Designing a minibinder against a Kineosporia SgcJ/EcaC family oxidoreductase

The surface covered by the binder combined a hydrophobic patch, built from a helix and neighboring loops and strands, with glutamates along one edge and arginines along another. The target was an SgcJ/EcaC family oxidoreductase from Kineosporia, and the binder had 75 residues. All structures and outcomes here were computed, not measured, so the predicted effects on binding may be mistaken.

Target sequence: MEQTVETLSAVASRMGRAWNDGDAAGFFADFAEDGKLVEFEGTIGQGRQALVQAQTPLFETVLKGSRLVDSSVEFAEIVQPGVGIVHHRAVLLMAGETDPLPTRYLSQLYVLHWRDERWQIVALHNSRVLSFRSIAQLDALAG

Starting binder: MSEEKREKVEELYRYFQENGEDLSREELKEILYEIMDAMGIEPSDVLDDMSADELYVLAYRMFRYYLFFYLDDEI

Here is the predicted structure of the unmutated complex.
């Protein structure tokens, strides 16, 4: 494997495919052993093994049959030798859904280190794109 | 999702928040089965092999999935 923008971008693509396969181990395969996941509600999971363990029952319950669709890498950049960032977008569909709710749009920022001749995710921030209704609520409060 | 089911999930969430880490393994399993039923998720026997701590984490995350992704009304 080479330290390039192409191999950096491929990390995000592999994660998306693993989600769509319901594969918790594959989903976190590129995480560093002590990598961190910050979820959309602000909780932090730490450690590849612990993350797999926590994700597995989600893929057996609420996320069973779910899919990430319309996935794209917005940008991928080697910001200095051995350090990469990736911004990835996707839309979450639950099992049986064909159209997402307005709250299903995801924005994800990856921070990666090149170590042991591969990109390893040291931090991933998984955000939900703020819906239009949430913006309206903020406007009402600001009044 | 029906108003009855939304009210059930909200009731379960308040109970979960009020009792926190004092919930037994059996209580956590019951909460999980009830929220899954309200959300239209088929029962899974994966819960049978989980510790109380693991069930607590799963319940917490499932309520967050409900709140952030299942509601189409954020008022």
């Amino acid at each position: 494997m080479e330290q390039t923008v192409e191999t950096l971008s491929a990390v995000a693509s592999r994660m998306g495919r693993a989600w769509n396969d319901g594969d918790a181990a594959g989903f976190f395969a590129d995480f560093a052993e002590d990598g961190k996941l910050v979820e959309f509600e602000g909780t932090i999971g730490q450690g590849r093994q612990a993350l797999v363990q926590a994700q597995t029952p989600l893929f057996e319950t609420v996320l069973k049959g779910s899919r990430l669709v319309d996935s794209s890498v917005e940008f991928a950049e080697i910001v200095q030798p051995g350090v990469g960032i990736v911004h990835h977008r996707a839309v979450l569909l639950m099992a049986g859904e064909t159209d997402p709710l307005p709250t299903r749009y995801l924005s994800q920022l990856y921070v990666l280190h090149w170590r042991d001749e591969r990109w390893q995710i040291v931090a991933l921030h998984n955000s939900r794109v703020l819906s239009f209704r949430s913006i309206a609520q903020l406007d009402a409060l600001a009044g | 999702m029906s108003e009855e089911k939304r009210e059930k999930v909200e009731e379960l969430y308040r109970y979960f928040q009020e009792n926190g880490e004092d919930l037994s393994r059996e209580e956590l399993k019951e909460i999980l089965y009830e929220i899954m039923d309200a959300m239209g998720i088929e029962p899974s026997d994966v819960l049978d092999d989980m510790s109380a701590d693991e069930l607590y984490v799963l319940a917490y995350r499932m309520f967050r999935y409900y709140l952030f992704f299942y509601l189409d009304d954020e008022i």

Initially, the binder's fourth helix laid Tyr65, Phe68 and Phe69 around the target's Phe40, and its acidic tail reached the target's Arg128 and Arg133. Each trial made substitutions in the parent, meaning the best binder up to that point.

1. E54Y with D72E was strongly disfavored by the calculation. Binder Glu54, in the fourth helix, had hydrogen bonded to target Gln53, while Asp72 in the tail only grazed target Leu101 and Arg133. The variant could not be placed reliably, so neither substitution could be singled out.

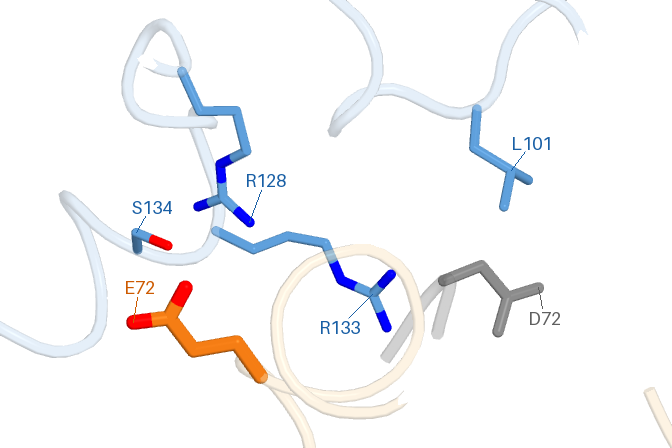
D72E, overlaid on the parent's pose near target Leu101, Arg128 and Arg133, with the old side chain gray, the new one orange and target residues blue. Here and below, any dashes link polar atoms that lie close in one sampled model; the discussion ignores those that don't recur across predictions.

2. M62I with Y70L underperformed badly in silico. Binder Ile62 kept the methionine's contact with target Val62 but not Thr61. Just past the fourth helix, binder Tyr70 had rested on target Val62 and Met94, and leucine held neither, perhaps for lack of reach. Other links to target Gln53 and Arg128 also disappeared.

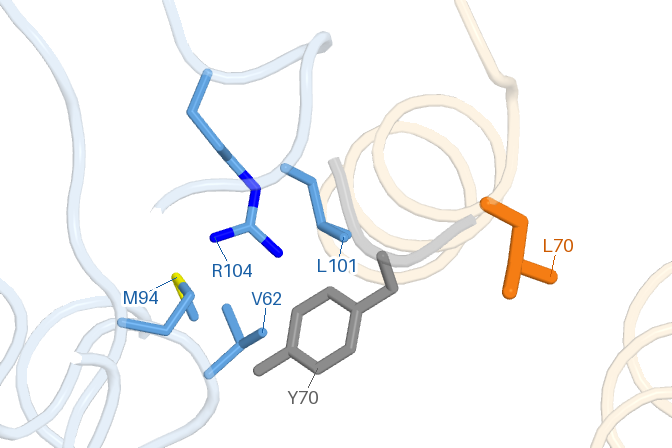
Y70L beside target Val62 and Met94.

3. I41V and Y70M together were predicted to be very harmful. Binder Val41, in a loop, preserved the packing on target Thr61 and Val62, but Met70 retained only target Met94. Binder Tyr65 also left target Phe40, despite gains elsewhere. A flexible chain may have been a poor replacement for the broad ring at 70.

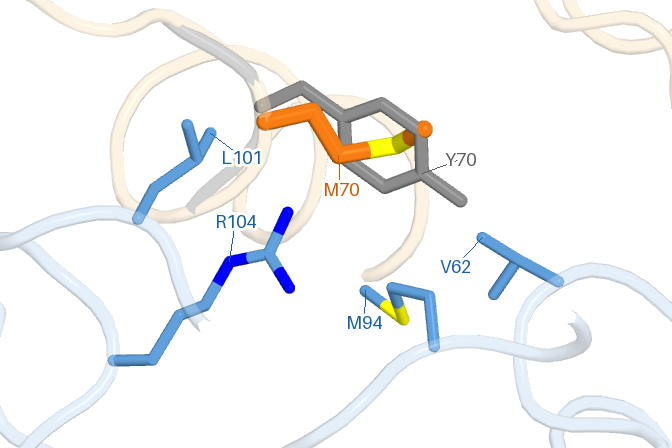
Y70M with target Val62 and Met94.

4. The calculation heavily disfavored E54S with F68L. Binder Ser54 lost the hydrogen bond to target Gln53, and binder Glu74 lost its salt bridge to target Arg128. Leu68 kept the phenylalanine's packing on target Phe40 and Glu41 and its backbone bond to Arg128, so contacts there did not explain the decline.

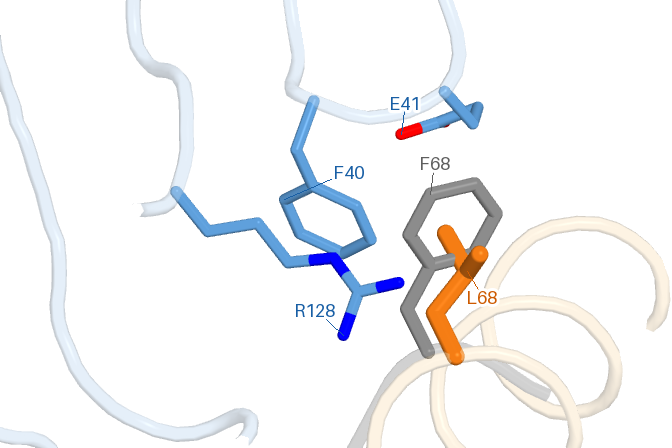
F68L among target Phe40, Glu41 and Arg128.

5. F69Q with D73L fell far below the parent in silico, leaving no trustworthy pose. Binder Phe69 had nestled among target Phe40, Leu92, Thr103, Arg104, Leu106 and Arg128, and Asp73 had paired with target Arg133. Putting an amide in a greasy pocket and removing a complementary charge could each have been costly.

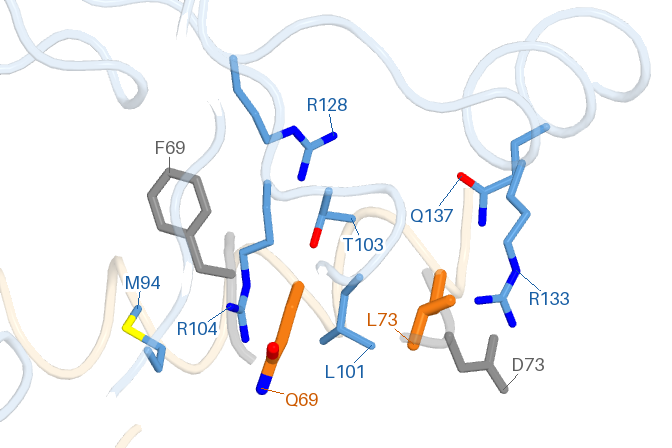
F69Q and D73L, overlaid on the parent's pose near target Thr103, Arg104, Arg128 and Arg133.

6. Y70H with E74D was predicted to do considerable harm. The smaller, more polar His70 made no lasting contact, and Asp74 merely brushed target Arg133 instead of pairing with Arg128. Binder Phe69 lost its hold on target Arg104, Leu106 and Arg128, suggesting that the end of the helix had shifted.

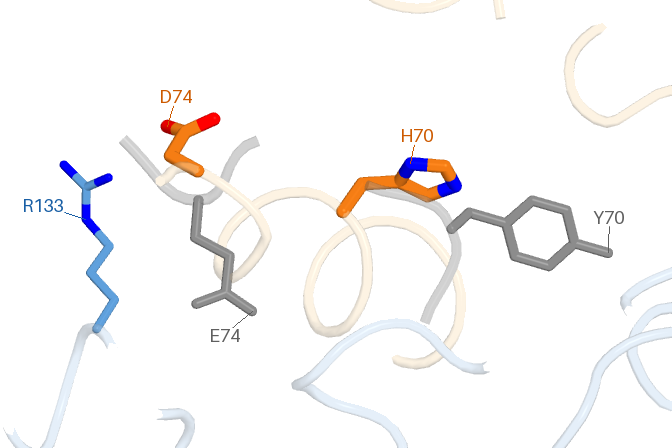
E74D and Y70H with target Arg133, the parent overlaid on the new pose.

7. E54K with Y65L was sharply disfavored by the calculation. Binder Tyr65 had spanned target Phe40, Leu58, Val62 and Leu63, whereas leucine only skimmed Leu58 and Val62, probably leaving the patch underfilled. Binder Lys54 also gave up the bond to target Gln53, and the salt bridge to target Arg128 went too.

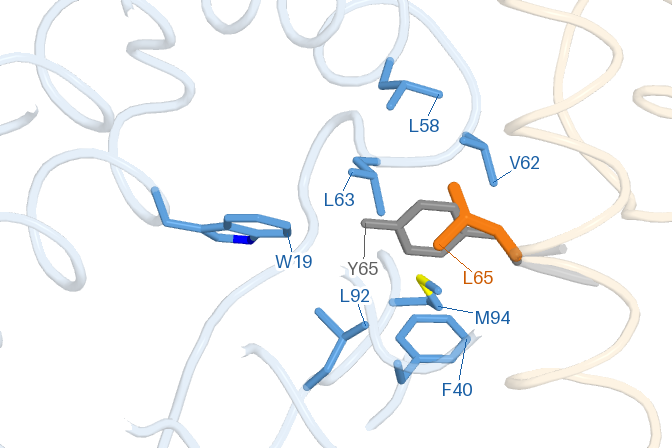
Y65L facing target Phe40, Leu58, Val62 and Leu63.

8. D72L with E74Q underperformed by a wide margin in silico. Binder Leu72 gained packing on target Thr103, but neutral Gln74 could not sustain the salt bridge to target Arg128. Binder Phe68 also lost its backbone bond to that arginine. Stripping negative charge from the tail plausibly suited this basic edge poorly.

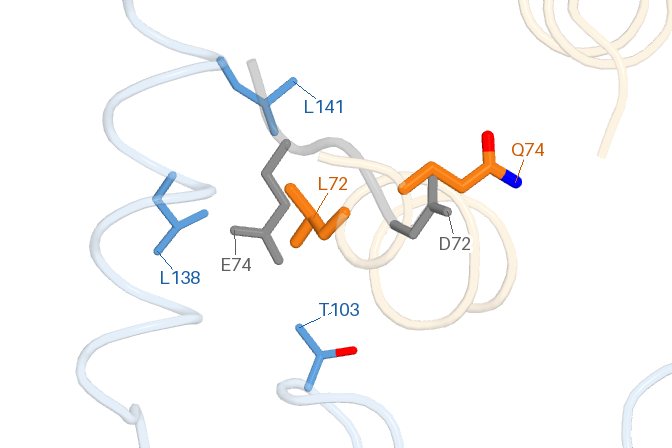
E74Q and D72L with target Thr103, Leu138 and Leu141, the parent overlaid on the new pose.

9. The pair F68L and I75L was predicted to be very harmful, and no dependable pose emerged. The binder's terminal Ile75 had lacked a stable contact, while Phe68 had lain against target Phe40 and Glu41. Together with trial 4, this cast suspicion on losing that ring, although F68L was never tested alone.

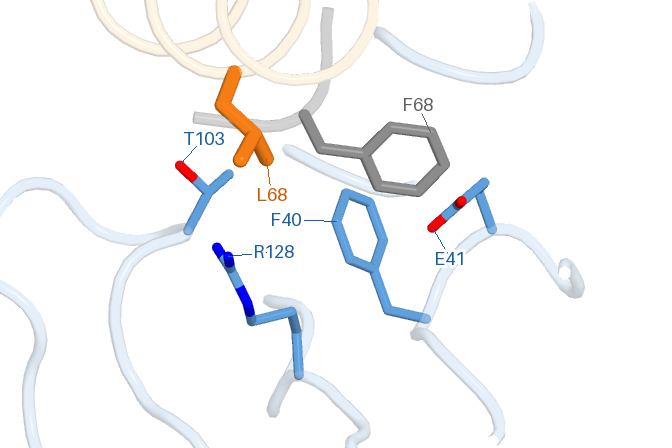
F68L near target Phe40, Glu41 and Arg128.

10. M36S with D72A was strongly disfavored, again without a credible computed pose. Binder Met36, in the second helix, had packed on target Thr61, which a small polar serine would struggle to reach. Alanine removed a tail charge that had only lightly touched the target. Either could have mattered.

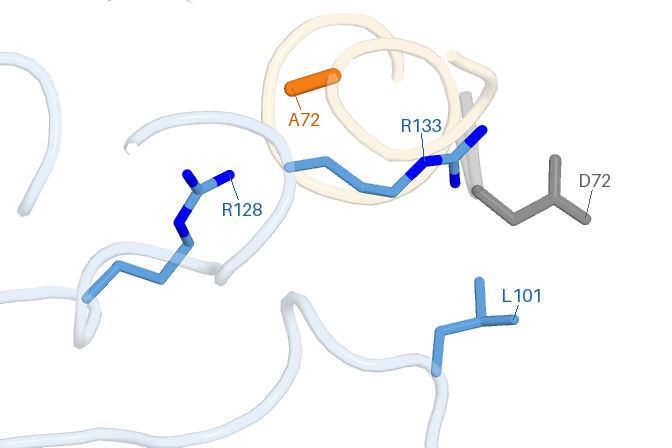
D72A, overlaid on the parent's pose near target Leu101, Arg128 and Arg133.

11. L23M with M62I outperformed the parent in silico, and both were carried forward. Binder loop position 23 stayed off the interface. Ile62 kept target Val62 and dropped Thr61, and binder Glu54 lost its bond to target Gln53, so the contacts did not explain the gain. The result did make Y70L the likelier culprit in trial 2.

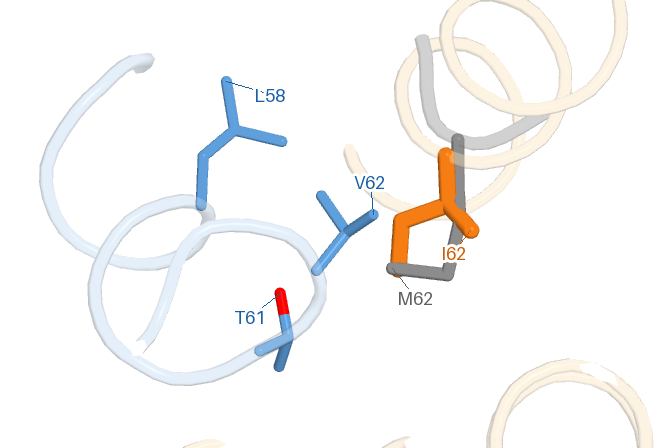
M62I beside target Leu58, Thr61 and Val62.

12. L58I with F69Y was predicted to be severely harmful. Binder Leu58, in the fourth helix, had packed on target Pro57 and Leu58, and Phe69 had filled the pocket by target Leu106. With no reliable pose, a crowded or buried hydroxyl at 69 and an awkward branch at 58 both remained possible causes.

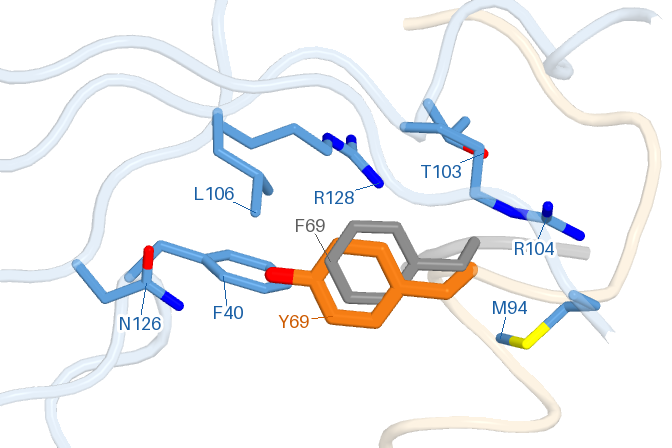
F69Y among target Phe40, Arg104, Leu106 and Arg128.

13. K5R with I75Q was predicted to be harmless but brought no real gain, so the parent stayed. Position 5, in the binder's first helix, made no steady target contact either way. Gln75 traded the isoleucine's packing on target Leu130 for glancing contact with Arg133 and Gln137, suggesting some freedom at the terminus.

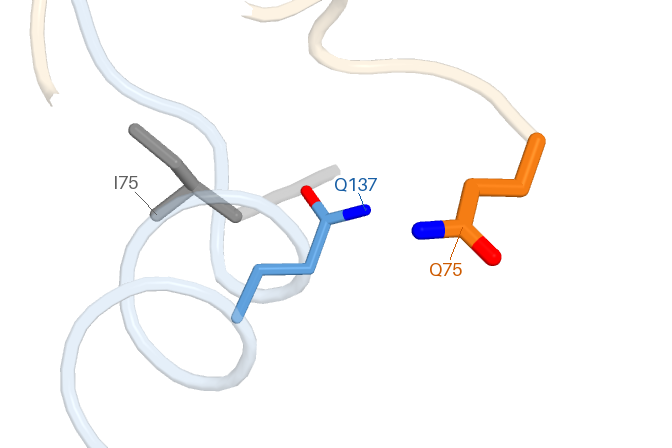
I75Q near target Gln137, the parent overlaid on the new pose.

14. M50W with Y60Q underperformed markedly in silico. Binder Trp50, in a loop, rested on target Pro57 as methionine had, while Gln60 lost the tyrosine's faint contact with target Glu41 and Thr43. Binder Leu58 also parted from target Leu58, possibly because the bulky indole disturbed the neighboring helix.

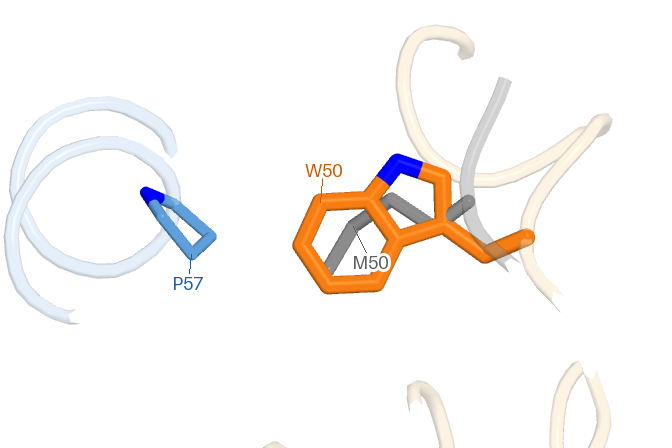
M50W against target Pro57.

15. The calculation favored F16Y with R61K, and this variant became the parent. Position 16, in the binder's first helix, stayed clear of the target. Binder Lys61 kept the positive charge and packed on target Leu58 as arginine had, while binder Tyr65 lost contact with that leucine. Nothing at the interface clearly accounted for the improvement.

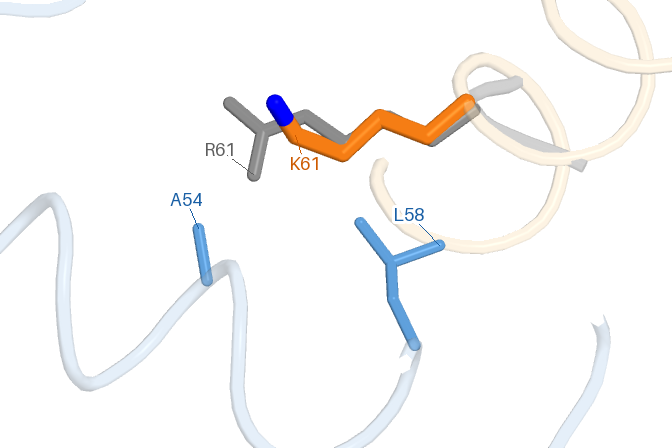
R61K near target Ala54 and Leu58.

16. F69W with I75N was predicted to be highly harmful. Binder Trp69 kept most of the pocket contacts but lost target Leu92, and neighboring Phe68 left target Glu41, so the larger ring may have seated poorly. Binder Asn75 also lost the backbone hydrogen bond that Ile75 had made to target Arg133 in this parent.

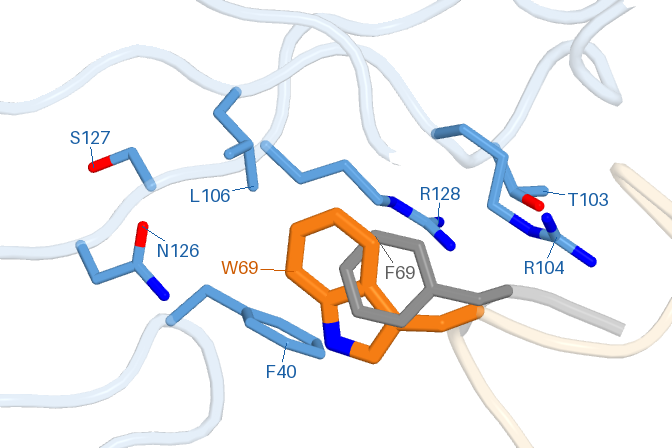
F69W among target Phe40, Arg104, Leu106 and Arg128.

17. R64A with E74D was predicted to be helpful, and both were retained. Binder Ala64, in the fourth helix, gave up salt bridges to target Glu39 and Glu41 but still packed on Phe40 and Glu41. Binder Glu74 had touched target Pro102 and Arg133 and hydrogen bonded to Ser131. The shorter Asp74 paired with Arg128, packed on Leu130 and bonded to both the side chain and backbone of Ser131. Binder Tyr65, Leu71 and Asp73 gained contacts with target Phe40, Thr103 and Arg133, respectively. Better seating of the helix and tail may have outweighed the lost bridges, which also pointed toward Y70H as the problem in trial 6.

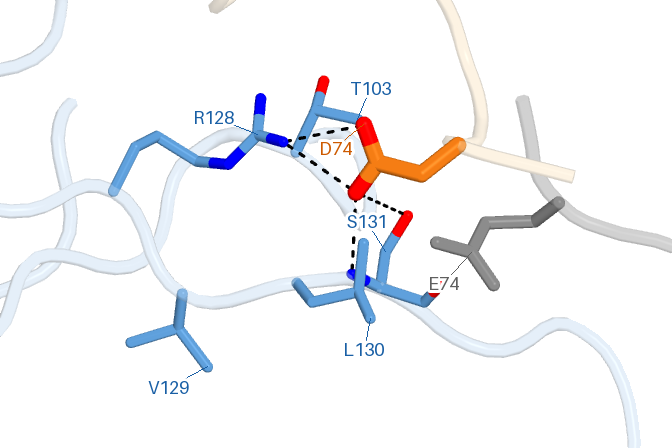
E74D beside target Arg128, Leu130 and Ser131, the parent overlaid on the new pose.

18. E3K with R14E made no appreciable difference in silico, and the parent was kept. Both charge reversals lay in the binder's first helix, with no steady target contact before or after.

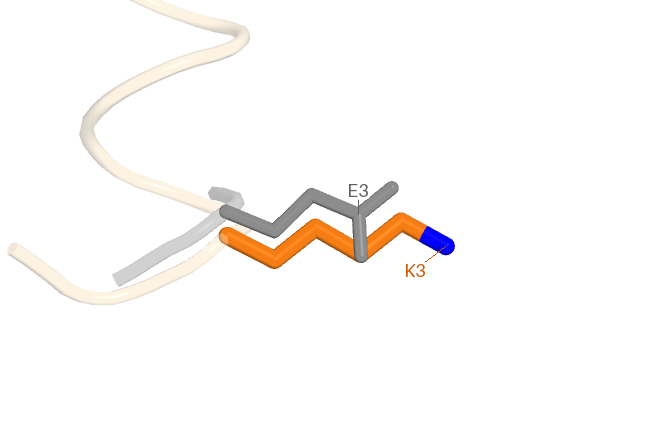
E3K, with no target residue close enough to be drawn.

The best design came from trial 17 and carried F16Y, L23M, R61K, M62I, R64A and E74D. It far outperformed the starting binder in silico, and its interface was predicted with confidence.

Final binder: MSEEKREKVEELYRYYQENGEDMSREELKEILYEIMDAMGIEPSDVLDDMSADELYVLAYKIFAYYLFFYLDDDI

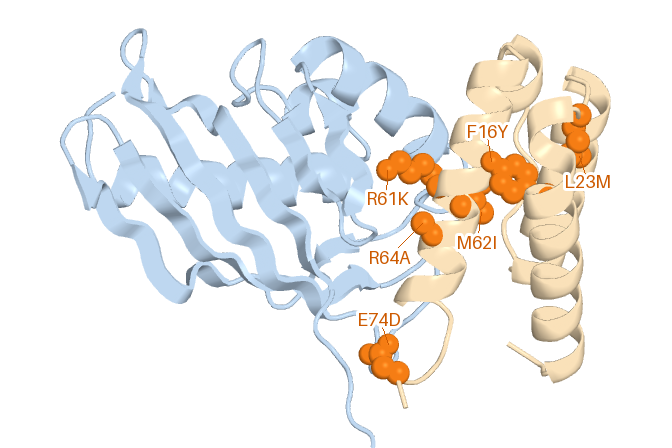
The final complex, with the target pale blue, the binder pale orange and side chains that differ from the start as orange spheres.

Overall, the predictions favored an aromatic cluster on the binder: Tyr65 across target Phe40, Leu58, Val62 and Leu63, Phe68 on Phe40 and Glu41, Phe69 in the pocket by Leu92 and Leu106, and Tyr70 on Val62 and Met94. Hydrophobic side chains at binder positions 36, 41, 46, 50, 58 and 62 covered the target's stretch from Pro57 to Val62. Binder Lys61 complemented target Glu41, while alanine sufficed at 64. The predictions also favored an acidic tail, with binder Asp72 and Asp73 meeting target Arg133, and Asp74 meeting Arg128 and Ser131.

Because substitutions came in pairs, individual effects remained inferences. Still, the calculations argued against shrinking the binder's rings at 65, 68 and 70, replacing Phe69 even with another aromatic, or neutralizing the tail's acids.